The target is a GIY-YIG domain-containing protein from Staphylococcus.

Target sequence: MLNLKQLYKEYKKEIEGIRNGPRFKLDKTTINTTISKEARGVYGLWHNNKLIYIGQSGMGKTQKLAQRVRQYTNKTDTGIKNMKEYLENNNIEYKELEFCYIEIEEKPLILIVETVLISYFQKAYPDSMVVNKKYLE

Starting minibinder sequence: MDEKIKKIFNRYFGPEYEKILKSKLEQTKNPSLEKKLFVVLVFKIAANRLKEDGYSQEEILDIMDEFINKVLQ

Co-folded model of the target and the binder:
């Protein structure tokens, strides 16, 4: 039987990996020394100990997790528009952010885990999980 | 299944979506994976449309859970 409760139970390790896993300062040096160059999977962005965003990378040929997370350190990047708007509207600098991540090798699993994490954390942290404008963005 | 849920899913997936999904599940080597990928598709399309139509987050999750349970049993 498949339902959301079963999915949250099945992917509990990934949920806890985001919630309780290690977090790192959001800067280029830390990203480059922390995330393997070829890693793909899902990431979370945190501000003041509150999870604000879930995303993924590695579905395409070229962009992996490290490349995607580094985009958030570049204020002129067009691929982070929703986060940029949130930070500007709240007077938050990107250096105040932390990231966490989970490596996922299998591309279909990346999509499934991202969906599970977004749906779970939008319910669990409705006041901070505000940058995901749609369930899958 | 609730009539408004049926209207939403017929609109995005067509009136024969259950037949098409059943056929895919019978032909795949990994039905569990196909069900989960269908959940991804449901959230990407229907949940976002329900949000645009003014449903609350709790209502959307309940609708999605009911659809997933009834269609993917």
């Amino acid at each position: 039987m498949l339902n959301l409760k079963q999915l949250y139970k099945e992917y509990k390790k990934e949920i806890e990996g985001i919630r309780n896993g290690p977090r790192f300062k959001l800067d280029k040096t830390t990203i480059n020394t922390t995330i393997s160059k070829e890693a793909r999977g899902v990431y979370g962005l945190w501000h003041n100990n509150k999870l604000i965003y879930i995303g993924q990378s590695g579905m395409g040929k070229t962009q992996k997790l490290a490349q995607r997370v580094r985009q958030y350190t570049n204020k002129t990047d067009t691929g982070i528009k929703n986060m940029k708007e949130y930070l500007e509207n709240n007077n938050i600098e990107y250096k105040e952010l932390e990231f966490c991540y989970i490596e996922i090798e299998e591309k279909p699993l990346i999509l499934i885990v991202e969906t599970v994490l977004i749906s779970y954390f939008q319910k669990a942290y409705p006041d901070s999980m505000v940058v995901n404008k749609k369930y899958l963005e | 299944m609730d009539e408004k849920i049926k209207k939403i899913f017929n609109r995005y997936f067509g009136p024969e979506y259950e037949k098409i999904l059943k056929s895919k599940l019978e032909q795949t080597k990994n039905p569990s994976l196909e069900k989960k990928l269908f959940v991804v598709l449901v959230f990407k399309i229907a949940a976002n449309r329900l949000k645009e139509d003014g449903y609350s987050q709790e209502e959307i999750l309940d609708i999605m859970d009911e659809f997933i349970n009834k269609v993917l049993q």

All structures and outcomes described here are computed rather than measured, and real binding may differ.

## Mutant 1: K35A/A47V

Both edits lie in binder helix 3, where Lys35 grazes target Leu2 and Ala47 rests against target Tyr135. The mutant ranks far worse than the starting design, which remains the reference. No reliable complex is predicted. A branched valine may crowd the tyrosine, but the two edits cannot be judged separately.

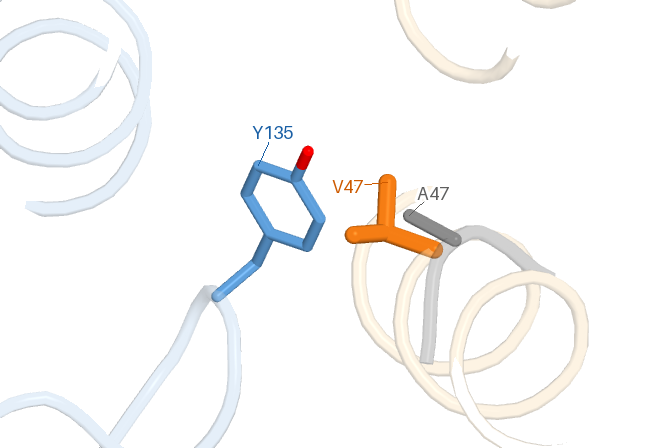
A47V beside target Tyr135, overlaid on the earlier pose, with the old side chain gray, the new one orange and the target blue. In every panel, a dashed line is a polar contact in that particular model; the text counts only contacts that most of the models share.

## Mutant 2: K44R

Binder Lys44, in helix 3, packs against target Leu136. Replacing it is predicted to be damaging, and the edit is dropped. Arginine adds a salt bridge to target Glu114, a hydrogen bond to Thr115 and packing on Leu111 and Tyr135. However, binder Asp65 loses its hydrogen bond to the backbone of target Leu4, and binder Leu72 leaves target Leu2. These distant losses may outweigh the local gains.

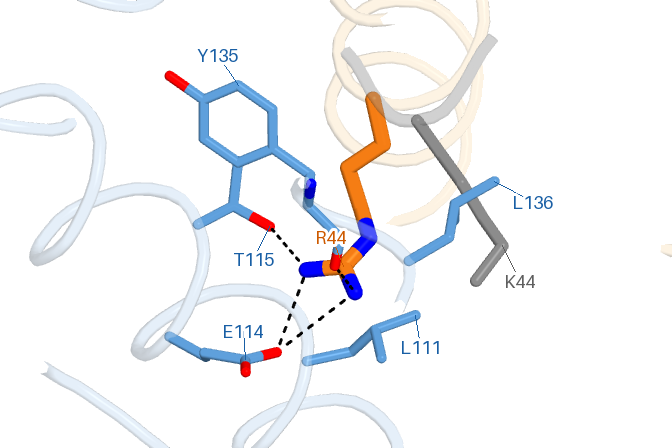
K44R with target Leu111, Glu114, Thr115, Tyr135 and Leu136.

## Mutant 3: N48W/K51E/N69M

Binder Asn48 and Lys51 hydrogen-bond to the backbone of target Tyr135 and Lys133, respectively, while binder Asn69 only brushes the target's N-terminus. The predicted effect is strongly negative, leaving the reference unchanged. The binder has no dependable placement. Tryptophan may be too bulky beside this loop, and glutamate cannot donate the hydrogen bond that lysine supplies.

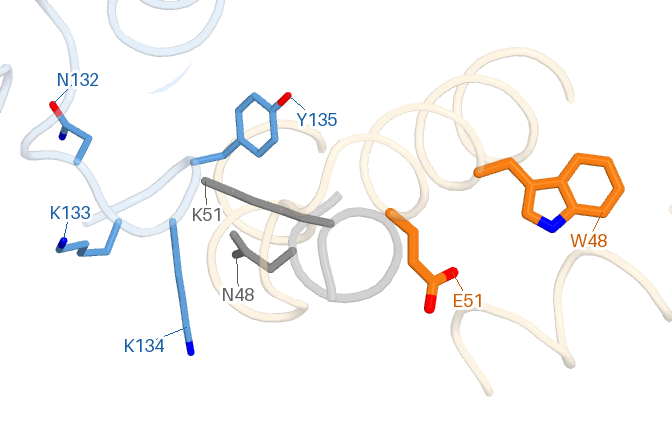
N48W/K51E, overlaid on the earlier pose, near target Lys133, Lys134 and Tyr135.

## Mutant 4: K44R/L61V

The edit at binder Lys44, which touches target Leu136, is paired with one at Leu61 in helix 4, which touches target Leu4 and Lys123. This mutant comes out behind in the prediction and is not kept. Arginine again bonds to target Glu114 and Thr115, while valine exchanges target Leu4 for Ser119. The shorter side chain may cover the hydrophobic surface less well, though K44R alone also ranks worse.

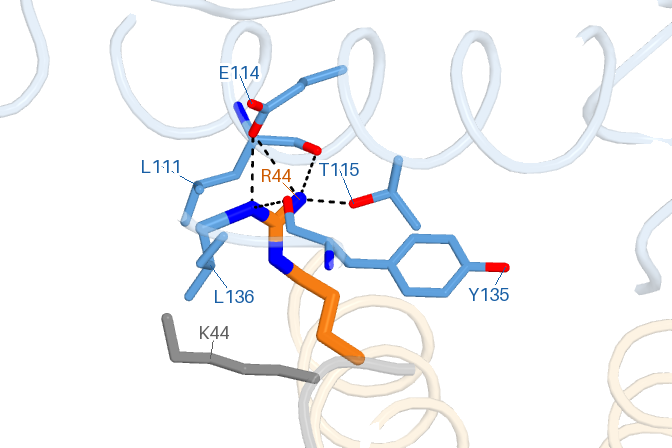
K44R with target Glu114, Thr115 and neighboring residues.

## Mutant 5: F43Y/N69D

Binder Phe43, in helix 3, lies against target Leu4, Thr115, Ser119 and Tyr135; binder Asn69, in helix 4, has only marginal contacts. The pair is predicted to be advantageous and becomes the reference. Tyr43 keeps the packing on target Thr115 and Ser119, gives up Leu4 and Tyr135, and hydrogen-bonds to Gln122. Binder Asp69 contacts target Met1 and hydrogen-bonds to Asn3. Each edit supplies a polar partner for a target amide, and either could account for the gain.

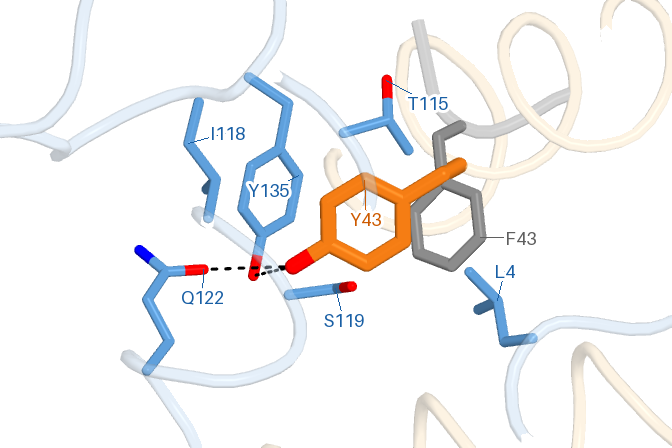
F43Y among target Leu4, Thr115, Ser119, Gln122 and Tyr135.

## Mutant 6: L33F/Y43V/Q57F

Binder Leu33 touches target Pro108, and binder Tyr43 bonds to target Gln122. In helix 4, Gln57 hydrogen-bonds to the backbone of target Ser119 and packs against Gln122 and Lys123. The mutant falls far behind in the prediction and is discarded. Its pose is uncertain, plausibly because neither Val43 nor Phe57 can make a side-chain hydrogen bond to this polar patch.

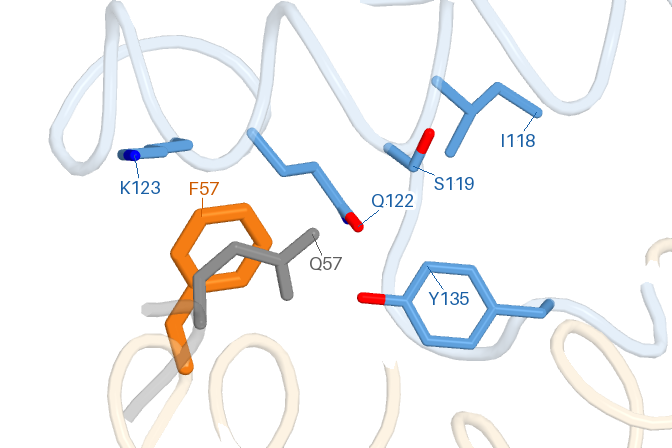
Q57F, overlaid on the earlier pose, near target Ser119, Gln122 and Lys123.

## Mutant 7: I68S

Binder Ile68, in helix 4, packs against target Asn3. The mutant ranks better and takes over as the reference. Serine itself scarcely reaches target Leu2, but binder Val39 now meets target Asn3 and binder Tyr43 meets target Leu4. A salt bridge between binder Lys44 and target Glu114 is lost. Removing bulk may let the target's N-terminal segment settle closer to binder helix 3.

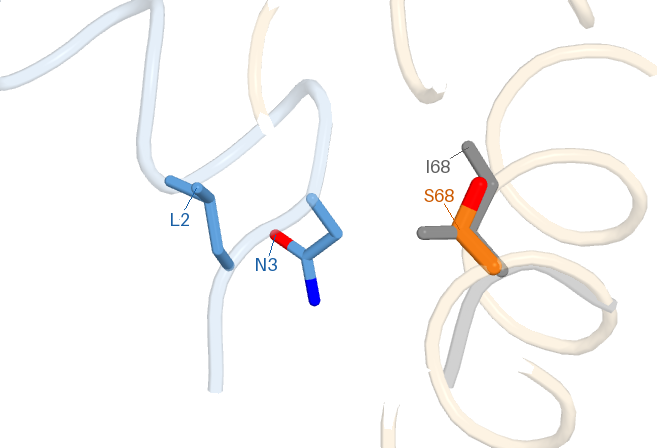
I68S beside target Leu2 and Asn3.

## Mutant 8: K36Y/V40T/D65E

Binder Lys36 packs on target Leu2, Leu7 and Ile112, forms a salt bridge with Glu10 and hydrogen-bonds to Tyr11. Binder Val40 touches target Ile112 and Thr115, and binder Asp65 bonds to the backbone of target Leu4 and Lys5. Together the edits are predicted to be severely damaging, and none is retained. No convincing complex emerges. Lost charge at position 36, added polarity at 40 and extra length at 65 could each contribute.

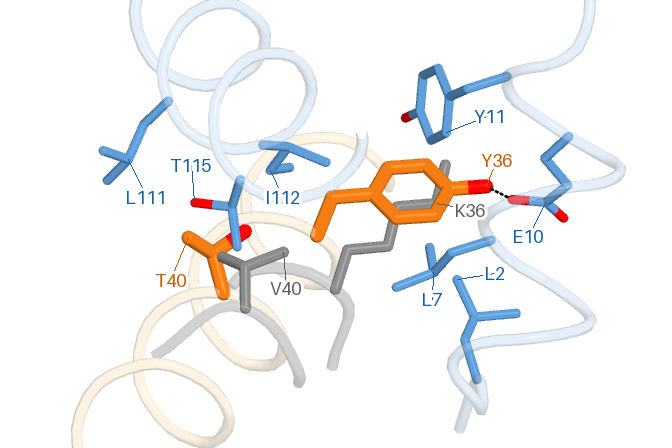
K36Y/V40T with target Leu7, Glu10, Tyr11, Ile112 and Thr115.

## Mutant 9: Y12F/K44R/L61I

Binder Tyr12, in helix 1, has no lasting target contact. Binder Lys44 now rests on target Leu111, and binder Leu61 on target Tyr8 and Lys123. The combination comes out ahead in the prediction and is the new reference. Phe12 stays off the interface, Arg44 bonds to target Glu114 and Thr115, and Ile61 packs on target Leu4, Lys5 and Tyr8. Since K44R appears earlier in two mutants that rank worse, either the changed background suits it or the accompanying edits supply the benefit.

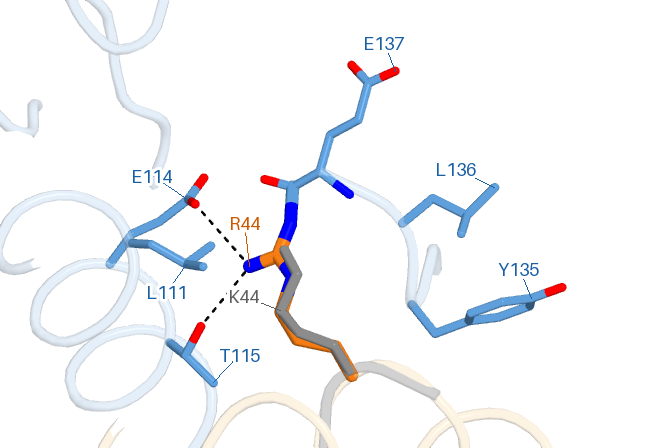
K44R near target Leu111, Glu114 and Thr115.

## Mutant 10: L33P/V40T/N48T

Along helix 3, binder Leu33 touches target Pro108, binder Val40 touches target Ile112 and Thr115, and binder Asn48 bonds to the backbone of target Lys133. The mutant ranks much worse, so the reference stands. The prediction cannot place the binder with confidence. Proline may distort the helix, while the threonines add polarity beside a hydrophobic target residue and shorten the reach to the target loop.

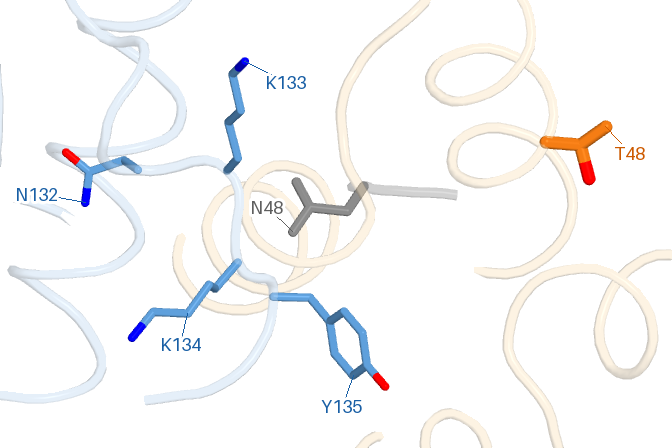
N48T, overlaid on the earlier pose, near target Lys133, Lys134 and Tyr135.

## Mutant 11: Y43S/R44W/D65Y

Binder Tyr43 bonds to target Gln122, Arg44 to target Glu114 and Thr115, and Asp65 to the target's N-terminal backbone. The predicted effect is sharply negative, and the edits are dropped. No trustworthy pose remains. Losing a ring at position 43 and both charges elsewhere probably removes too many anchors at once.

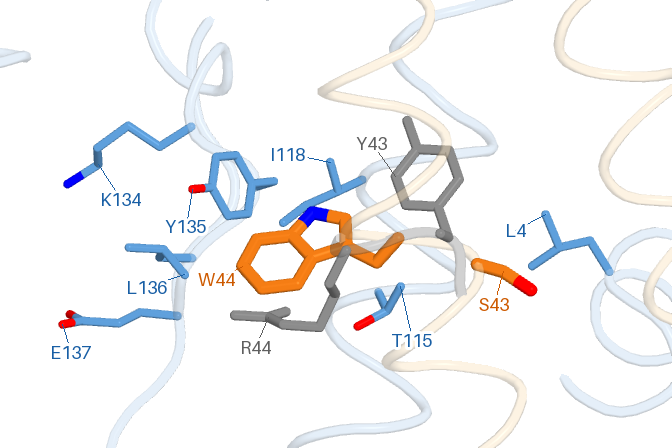
R44W/Y43S, overlaid on the earlier pose, near target Leu4, Thr115 and Tyr135.

## Mutant 12: E16G

Binder Glu16 sits in helix 2 without persistent target contacts. The edit is predicted to be highly damaging and is not adopted. Glycine makes no contact either, yet the pose shifts: binder Val39 leaves target Asn3, Leu4 and Leu7, while other helix 3 residues gain contacts with target Leu111 and Ile112. Glycine favors helices poorly, so it may unsettle the fold supporting the interface.

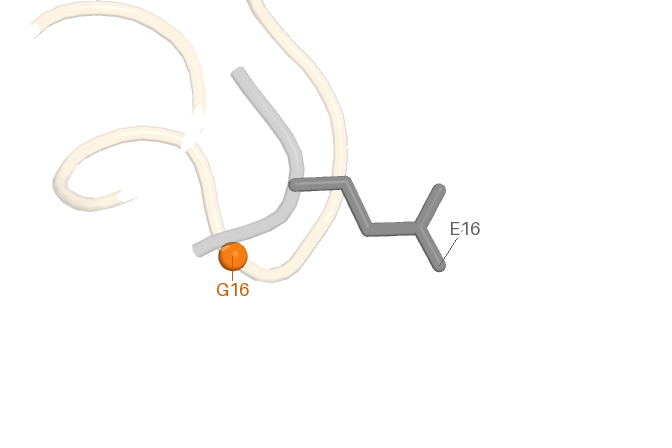
E16G, with the old binder overlaid on the new pose and no target residue close enough to draw.

## Mutant 13: I20W/E58D/M64V

Binder Ile20, in helix 2, lies off the interface. In helix 4, Glu58 forms a salt bridge with target Lys123, and Met64 touches target Leu4. The predicted effect is positive, and all three edits enter the reference. Asp58 keeps the salt bridge and also packs against the lysine, Val64 retains the leucine contact, and Trp20 has no steady contact. Shorter side chains may fit more snugly, but these modest differences do not identify the cause.

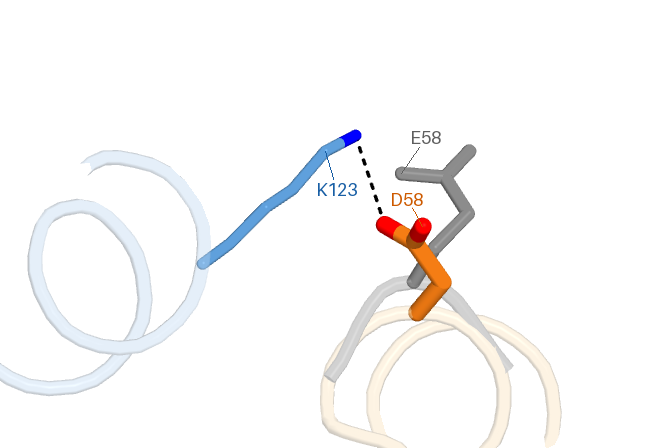
E58D beside target Lys123.

## Mutant 14: D65F

Binder Asp65 packs on target Asn3 and Leu4 and hydrogen-bonds to the backbone of Leu4 and Lys5. This single edit ranks far worse and is discarded. Phenylalanine touches target Leu2, Asn3, Leu4 and Leu7, but both hydrogen bonds disappear, as do the contacts of binder Val39 with the last three of these residues. Aspartate probably caps the exposed backbone amides at the start of the target helix, a role that hydrophobic packing cannot fill.

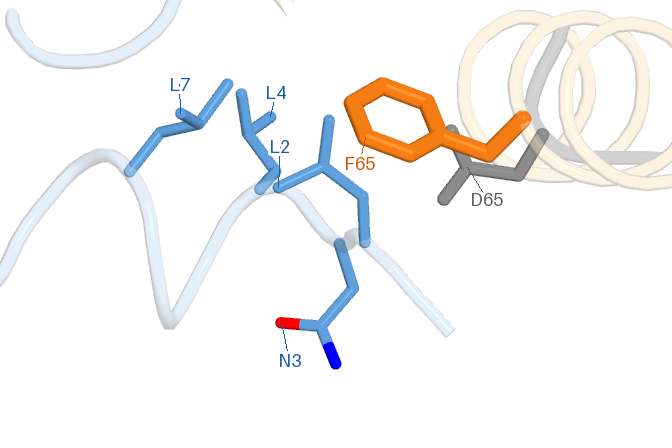
D65F with target Leu2, Asn3, Leu4 and Leu7, the old binder overlaid on the new pose.

## Mutant 15: Y43L/R44M/N48V

Binder Tyr43, Arg44 and Asn48 hydrogen-bond to target Gln122, Thr115 and the Lys133 backbone, respectively. The mutant comes out far behind in the prediction, and the reference holds. Its binding geometry is unresolved. The nonpolar replacements cannot reproduce these bonds or the salt bridge to target Glu114, suggesting that this face needs more than hydrophobic coverage.

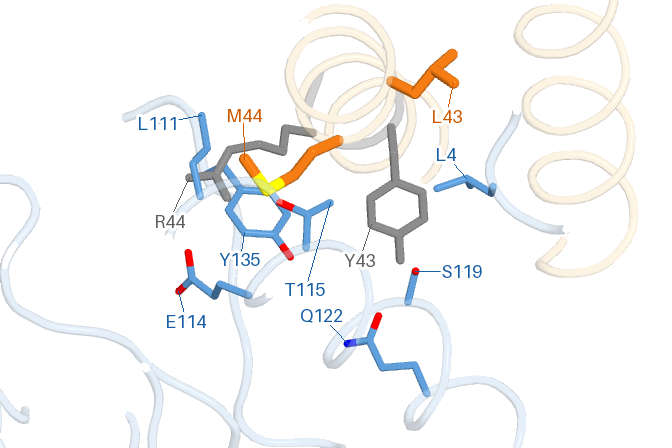
R44M/Y43L, overlaid on the earlier pose, near target Glu114, Thr115 and Gln122.

## Mutant 16: R44Y/N48E/D65T

Binder Arg44 pairs with target Glu114, while binder Asn48 and Asp65 hold the target backbone at Lys133 and at Leu4 and Lys5. The mutant ranks far below the reference and is set aside. No credible pose is found. The replacements all carry polar groups, so the particular charges and reach of the original residues seem to matter.

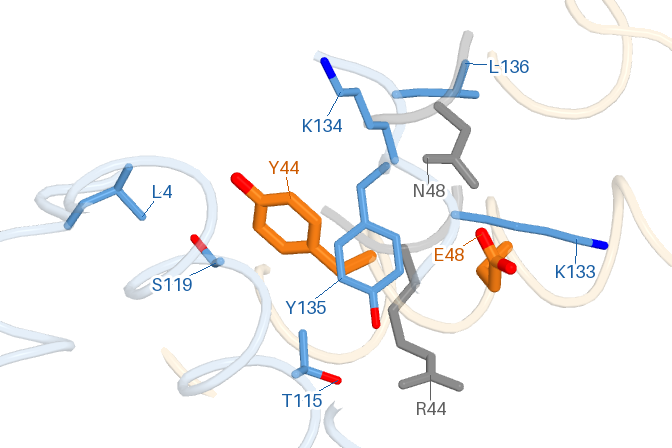
R44Y/N48E near target Thr115, Lys133, Lys134 and Tyr135.

## Mutant 17: Q73Y

Gln73, the binder's C-terminal residue, makes glancing contact with target Met1. The edit is predicted to be tolerated, ranking about level, and the reference is unchanged. Tyrosine packs on target Met1 and hydrogen-bonds to the Leu2 backbone. Contacts between two chain ends, both likely to be mobile, may add little.

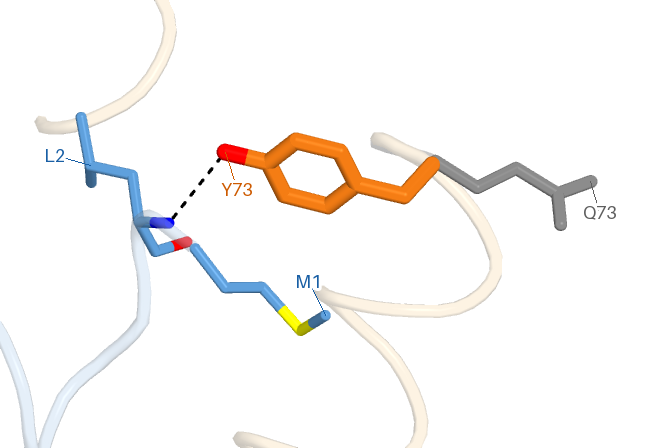
Q73Y beside target Met1 and Leu2.

## Mutant 18: K35W/V64N/D69L

Binder Lys35 touches target Leu2, binder Val64 touches target Leu4, and binder Asp69 hydrogen-bonds to target Asn3. The set is predicted to be very damaging and is not carried forward. The complex is poorly defined. Asparagine puts a polar group against a leucine, Leu69 forfeits a hydrogen bond, and tryptophan may crowd the target's N-terminus.

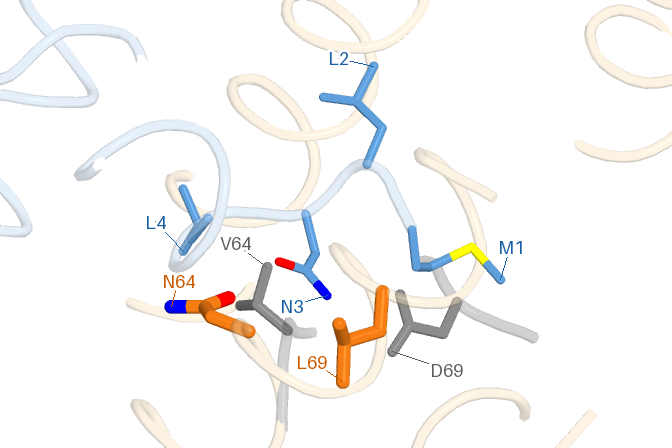
D69L/V64N, overlaid on the earlier pose, with target Met1, Leu2, Asn3 and Leu4.

## Mutant 19: R49H

Binder Arg49, in helix 3, has no stable contact with the target. The mutant ranks worse, and arginine is retained. Histidine makes no stable contact either, so the interface does not explain the decline.

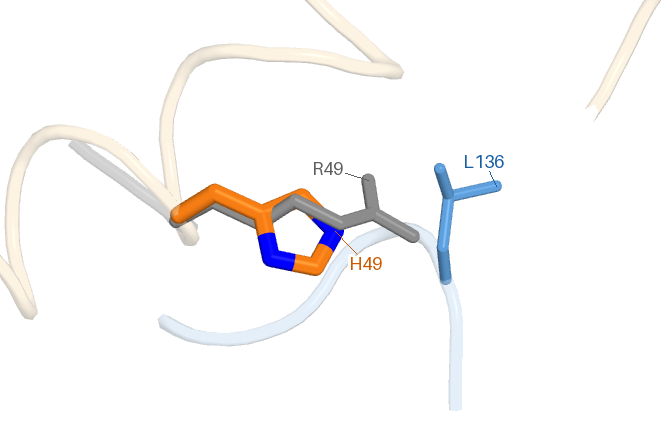
R49H with target Leu136.

## The final design

The best design overall is mutant 13, which carries Y12F/I20W/F43Y/K44R/E58D/L61I/M64V/I68S/N69D. It ranks far better than the start and has a confidently predicted interface.

Final sequence: MDEKIKKIFNRFFGPEYEKWLKSKLEQTKNPSLEKKLFVVLVYRIAANRLKEDGYSQDEIIDIVDEFSDKVLQ

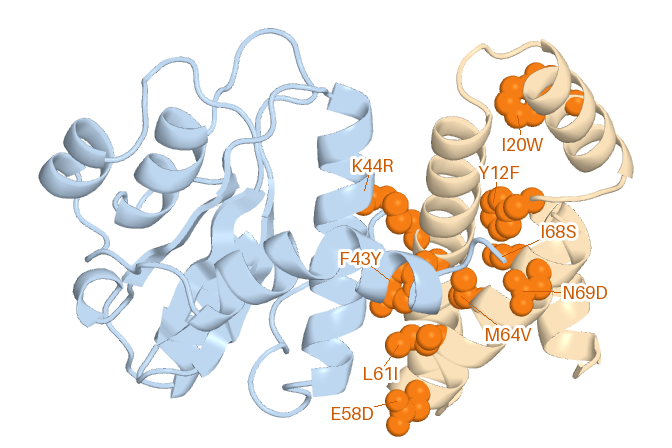
The final complex, with the target pale blue, the binder pale orange and side chains that differ from the start as orange spheres.

The predictions favor hydrophobic packing by binder helices 3 and 4, bordered by specific polar contacts. Binder Leu33, Leu37 and Val40 cover target Pro108, Ile112 and Thr115, while binder Val39, Ile61 and Val64 surround target Leu4. The clearest single-edit evidence favors aspartate at binder position 65, facing the backbone of target Leu4 and Lys5, and a small residue at 68.

Other preferences rest on retained contacts and combined edits. Position 43 suits a tyrosine that both packs and bonds to target Gln122. Positive side chains at 36 and, depending on background, 44 meet target Glu10 and Glu114, while aspartates at 58 and 62 meet target Lys123 and Lys5. Binder Asn48, Lys51, Gln57 and Asp69 supply further hydrogen bonds.

The predictions disfavor replacing these polar anchors with hydrophobic groups, placing glycine at position 16 in the supporting helix, and histidine at 49. Extra contacts alone do not ensure a better predicted design, particularly when backbone hydrogen bonds are lost in exchange.